Scientist: The target is a Planctomycetota protein containing a type II secretion system GspE N-terminal domain: MGVRLGELMVHKGLLSEDERNAILEAQLESGRPFGLLAEQMFGVSPRDVEQIWAEQFAELAEKIDPCTSSAAPEALACIERRQAWQFRTVPMRFEGSELVIATDAASLPRAMRFVGWRIARPCRFVLADPDALSMALQTYYPMAGLDSRTLAELTRDVSR

The starting design is an 83-residue minibinder: DARELFRFYYLLFQAYRYFGDPEFRRAFRESEEEARRFLENFRALVREISSPEFRRKYPKEYSYFFRAVRSMRREFGLDDLLR

Predicted structure:
Amino acid sequence: MGVRLGELMVHKGLLSEDERNAILEAQLESGRPFGLLAEQMFGVSPRDVEQIWAEQFAELAEKIDPCTSSAAPEALACIERRQAWQFRTVPMRFEGSELVIATDAASLPRAMRFVGWRIARPCRFVLADPDALSMALQTYYPMAGLDSRTLAELTRDVSR
Amino acid sequence: DARELFRFYYLLFQAYRYFGDPEFRRAFRESEEEARRFLENFRALVREISSPEFRRKYPKEYSYFFRAVRSMRREFGLDDLLR
Repeated sequence: MGVRLGELMVHKGLLSEDERNAILEAQLESGRPFGLLAEQMFGVSPRDVEQIWAEQFAELAEKIDPCTSSAAPEALACIERRQAWQFRTVPMRFEGSELVIATDAASLPRAMRFVGWRIARPCRFVLADPDALSMALQTYYPMAGLDSRTLAELTRDVSR
Repeated sequence: DARELFRFYYLLFQAYRYFGDPEFRRAFRESEEEARRFLENFRALVREISSPEFRRKYPKEYSYFFRAVRSMRREFGLDDLLR
């Protein structure tokens, strides 16, 4: 199984097959990523591109119940409590040098952006049911009281 | 393995998006922690892609990743940022 971003975009009607082939040709010359060229050459929206990336991650992801699997303290320490709640991510364990991180399908696009450039190591997502993920977040990153100000800060845009 | 290669493709896609973003450039000029951490992680990615282990494991993909990083460095003037 390889990267098949263009195949999914054609399947979803975001690109024609001819447009996909044009992007592949341009990619050979420029070295630019397929998703970026789809945006630039044929106007695919950045949101649609991120959803296709998330779909492929989800297709490759294993399922986990983070409430029945103990999270390792050294994995949990890779992110802060605020980040865990804001992005709905629970680092579960290392497998070799790779950090295995639980999230849910709805959070995956945002979690992917957060993890890709904030954690200085290879990461892999595993998918949990949303309720199980919420329980794991409360277990491993307990919040001292749930006030509206704290919740608002946790739901703000991650750009800062 | 397919998951590892997919991760590298995605990280390159994000790097192009961030380095082309005026908000990222502002954050770096203002020495914001997020921008510095991002650059550190990108340097680590470049080192991993440049390693003998990566070339041996992914000899066909290595050429693409090397060209993509070189193109990105030229397009966004990253040599000063990656010193």

Where do they meet?

Colleague: Binder helix 1 lies across the target's hydrophobic W53 and F57, near its acidic E39 and E50. Helix 3 meets target W117 and R118, and helix 5 reaches target Q27 through R32. All structures and binding effects here are computed, not measured.

Scientist: Is F6->W + F13->Y + Q14->F a gain-of-affinity change?

Colleague: No, predicted affinity falls. Among these helix 1 swaps, Y13 adds a hydrogen bond to target E39, but W6 loses target V3, and F14 cannot keep glutamine's hydrogen bond to target W117. Binder Y10 also loses its bond to target E50. The losses may outweigh the gain.

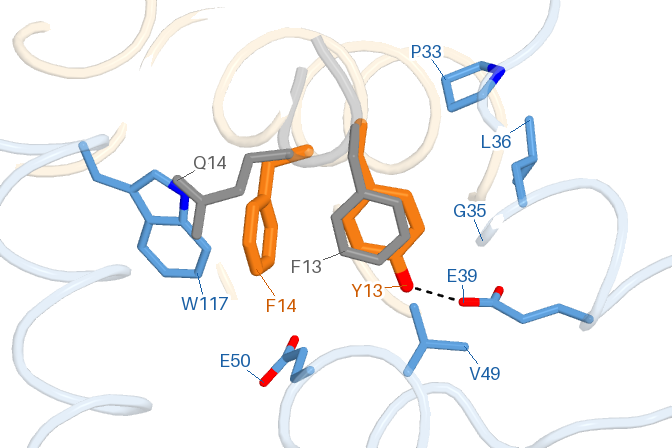
F13->Y and Q14->F, with old side chains gray and new ones orange, beside target E39, E50 and W117 in blue. Here and below, any dashes link polar atoms that lie close in one sampled model; the description keeps to bonds found in a majority of the models.

Scientist: How does R7->F + Y10->L + L45->I fare against the start?

Colleague: Far worse, in the prediction. On helix 1, R7 touched target P122, while Y10 bonded to target E50 and nestled against W53, F57 and M112. Helix 3's L45 had no stable contact. No reliable pose emerges, but leucine's lack of a ring and hydroxyl is a plausible cause.

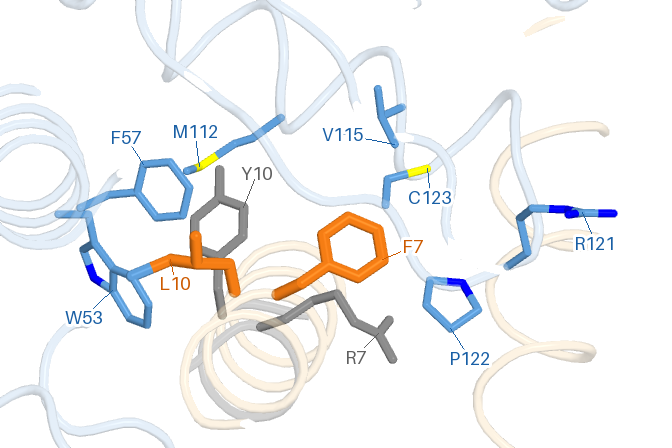
Y10->L and R7->F near target W53, F57, M112 and P122.

Scientist: What's the likely effect of R7->L + Y10->M + E34->S?

Colleague: A large predicted loss in binding. Methionine cannot supply tyrosine's hydroxyl, and serine on helix 3 removes the charge that paired with target R118. The variant's placement is uncertain, so these explanations are inferences.

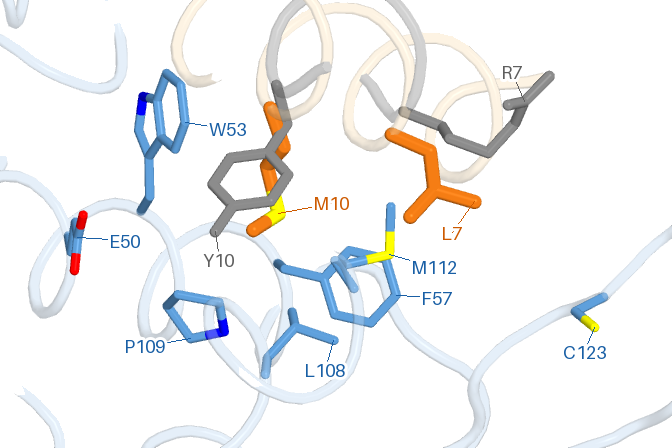
Y10->M and R7->L near target E50, W53, F57 and M112.

Scientist: How does Y9->N + Y10->M alter recognition of the target?

Colleague: Modelled recognition worsens sharply. Both helix 1 tyrosines leaned on target W53, and Y9 also touched target V3. The new contacts are unresolved, but removing both rings probably strips away much of that packing.

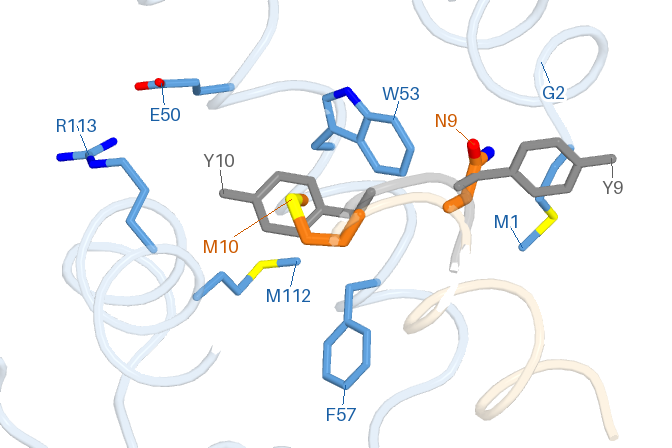
Y10->M and Y9->N near target M1, E50, W53 and F57.

Scientist: Does Y10->F + F38->Q raise affinity?

Colleague: No, computed affinity drops, with no dependable pose. Phenylalanine keeps the ring but lacks the hydroxyl for target E50, while glutamine replaces a helix 3 ring that rested on target W117. Either swap could be responsible.

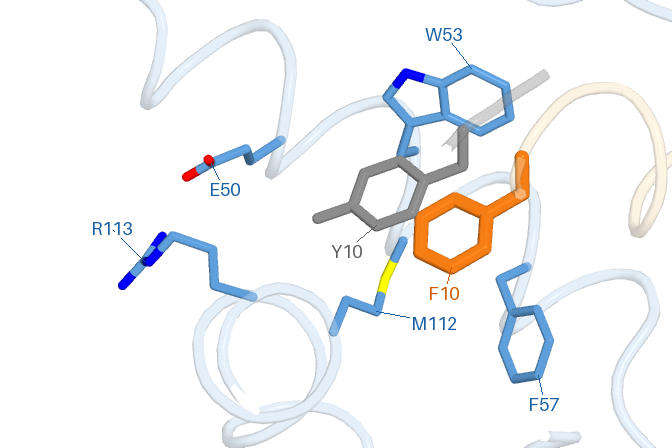
Y10->F beside target E50, W53, F57 and M112.

Scientist: How does A2->G + L12->M compare with the start?

Colleague: It is predicted to fare worse. These helix 1 residues only grazed target M1 and P33, respectively, and the new arrangement is unclear, so contacts don't explain it. Glycine might loosen the helix.

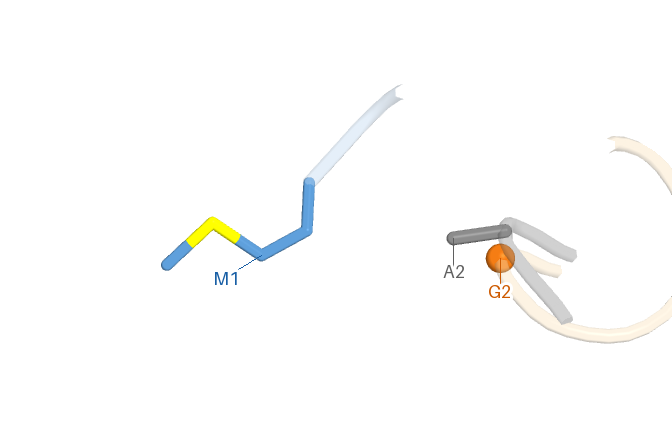
A2->G near target M1, with the variant laid onto the earlier design's pose.

Scientist: What should we expect from Y16->H + R17->M?

Colleague: A large loss in predicted binding. On helix 1, Y16 covered target R32, P33 and L36, and R17 formed salt bridges with target E39 and E50. The variant has no trustworthy pose, but a smaller ring and a missing positive charge could both hurt.

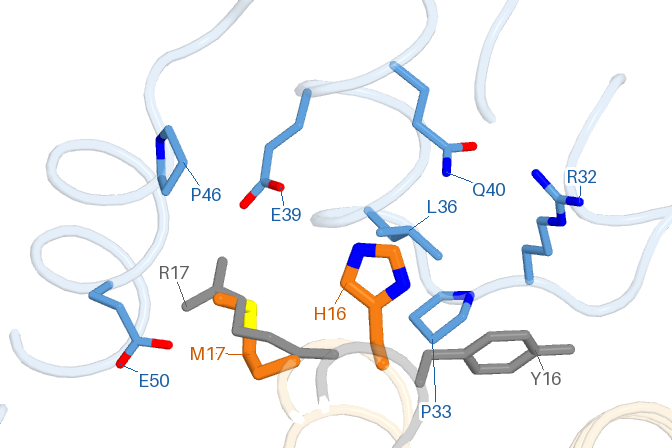
Y16->H and R17->M laid onto the earlier design's pose, near target P33, L36, E39 and E50.

Scientist: What does F13->Y + Y16->W do to recognition?

Colleague: Predicted recognition improves, making this the best design so far. Y13 keeps phenylalanine's packing, reaches target L36 and hydrogen-bonds to target E39. W16 lays a broader ring on target R32, P33 and L36. Both seem to suit this surface, though neither is isolated, and Y13 also appeared in a losing variant.

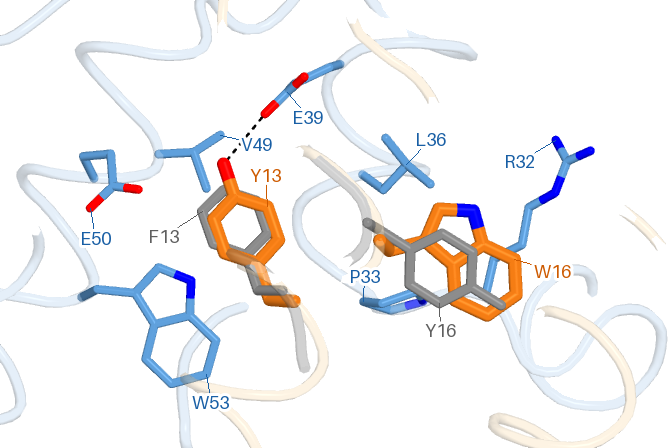
F13->Y and Y16->W beside target R32, P33, L36 and E39.

Scientist: Building on that, does R17->Q + A27->Y gain affinity?

Colleague: No, modelled affinity declines. Q17 trades a salt bridge to target E39 for a neutral hydrogen bond and loses target P46. Y27, on helix 2, only brushes target R110 and R113, probably too little to compensate.

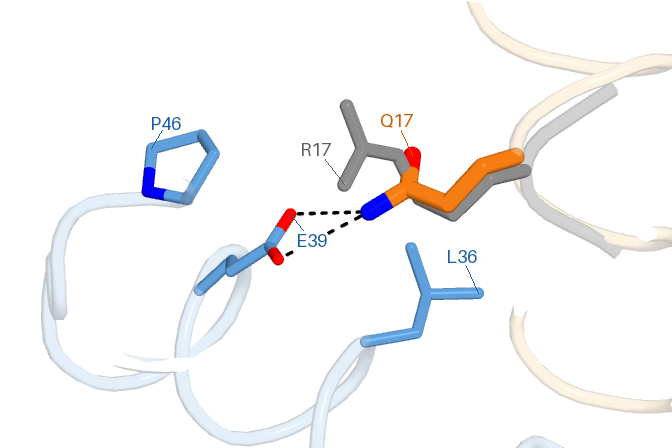
R17->Q near target L36, E39 and P46.

Scientist: How does F6->L + R37->K fare against the best design so far?

Colleague: Better, by prediction, so both swaps carry forward. L6 retains target W53, Q56 and F57 and adds M1. On helix 3, R37 pressed against the target's likewise positive R118, whereas K37 hardly reaches it. That may ease repulsion, though binder Y64 loses its hydrogen bond to target Q27.

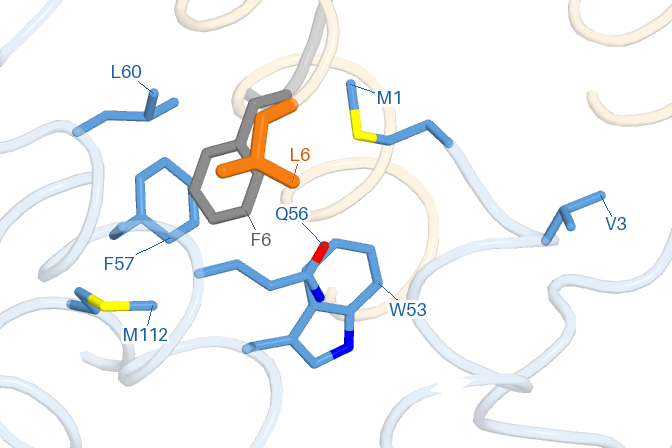
F6->L beside target M1, W53, Q56 and F57.

Scientist: What's the likely effect of L11->I + F28->W + K37->R?

Colleague: No real change in predicted binding, so none is kept. Helix 1's I11 loses target W117, and helix 2's W28 gives up target R113, W117 and R118. R37 touches target A120 but approaches positive R121. Binder F24 picks up target W117, perhaps compensating, though the contacts don't fully explain the tie.

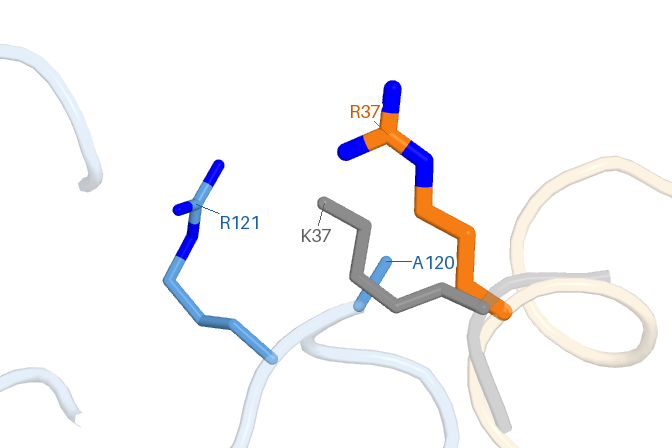
K37->R near target A120 and R121, with the old binder laid onto the new pose.

Scientist: How does Y10->E + A15->L affect recognition?

Colleague: Computed recognition becomes far worse, without a credible pose. Glutamate removes the ring and may repel target E50, tyrosine's former partner. Leucine adds bulk on helix 1 where alanine only skimmed target W117, and its share is unknown.

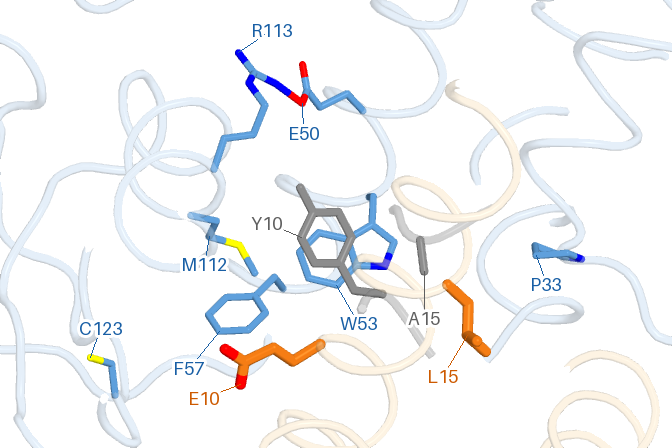
Y10->E and A15->L near target P33, E50, W53 and F57.

Scientist: Is L11->M + K37->M + R67->F a gain in affinity?

Colleague: Yes, predicted affinity improves, and all three carry forward. M11 stays against target W117. Uncharged M37 settles along target R118, I119 and A120. On helix 5, R67 only grazed target L28, whereas F67 lies over target E29, S30 and G31. Replacing loosely engaged charges with nonpolar packing plausibly helps.

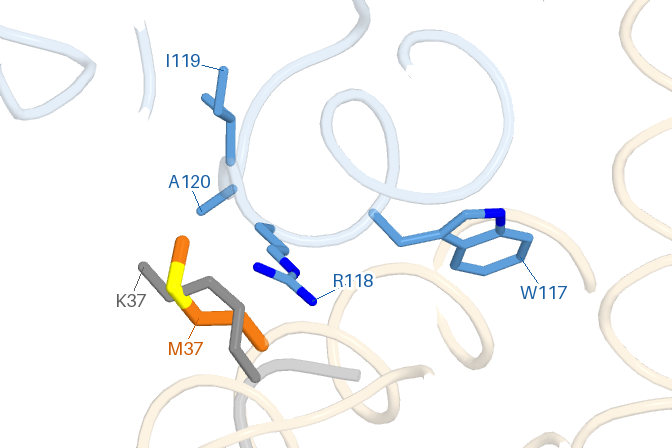
K37->M beside target W117, R118, I119 and A120.

Scientist: How does Y18->K + A68->S + S71->Q fare against that design?

Colleague: About equally in the prediction, so it isn't adopted. Position 18, on helix 1, makes no lasting contact either way. On helix 5, S68 gains a hydrogen bond to the target's G31 backbone, while Q71 loses the one to target S30, possibly an even trade. Binder R17 also loses its salt bridge to target E50.

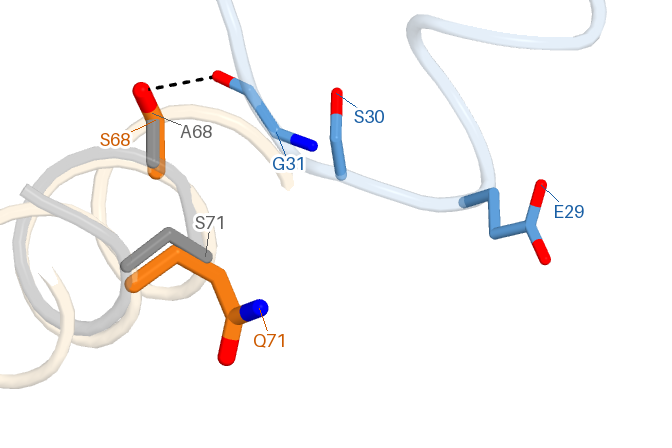
S71->Q and A68->S near target E29, S30 and G31.

Scientist: How does W16->S + Y64->E alter recognition?

Colleague: It is predicted to worsen. W16 spanned target G31, R32, P33 and L36, but little serine reaches only P33. Helix 5's Y64 hydrogen-bonded to target Q27 and the G31 backbone, while glutamate scarcely meets Q27. Both lost rings may contribute.

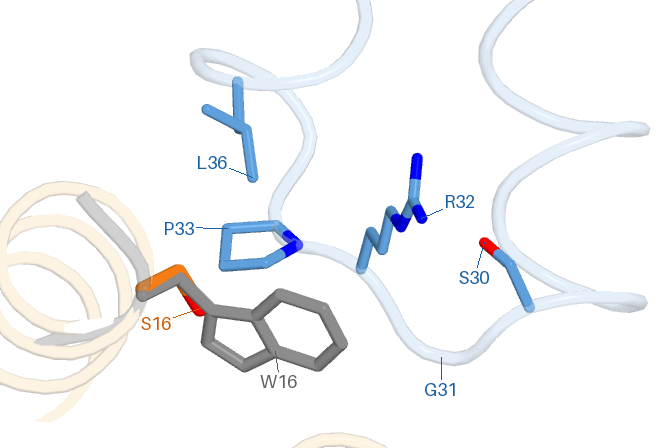
W16->S beside target G31, R32, P33 and L36.

Scientist: Which design is best overall?

Colleague: The one carrying F6->L + L11->M + F13->Y + Y16->W + R37->M + R67->F. It has a confidently modelled interface and is predicted to bind far better than the start: DARELLRFYYMLYQAWRYFGDPEFRRAFRESEEEARMFLENFRALVREISSPEFRRKYPKEYSYFFFAVRSMRREFGLDDLLR

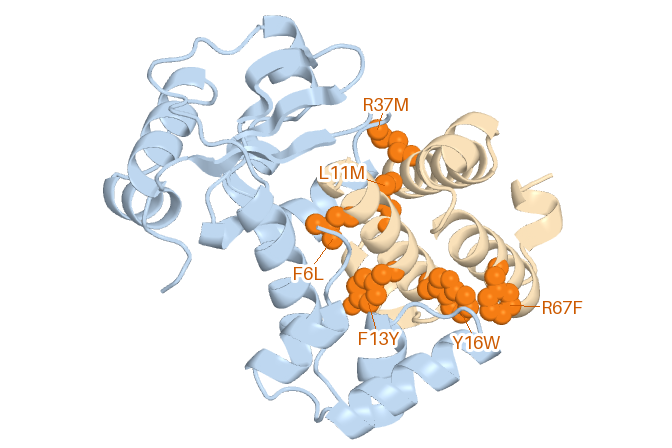
The final complex, with the target pale blue, the binder pale orange and side chains that differ from the start as orange spheres.

Scientist: So what does this target want from a binder?

Colleague: The predictions favor a helix 1 that combines packing with well-placed polar groups: tyrosines at 10 and 13 to meet target W53 and bond to E50 and E39, a broad ring at 16 over target P33, and arginine at 17 beside those acids. Leucine suffices at 6.

Around target W117 through A120, they favor nonpolar side chains such as binder M11, M37 and F38. Along target Q27 through G31, they favor rings at binder 64 and 67.

They argue against shrinking 16, neutralising 17 and especially replacing Y10, since every variant doing so fares worse. Because the swaps come in groups, each single-position preference remains an inference.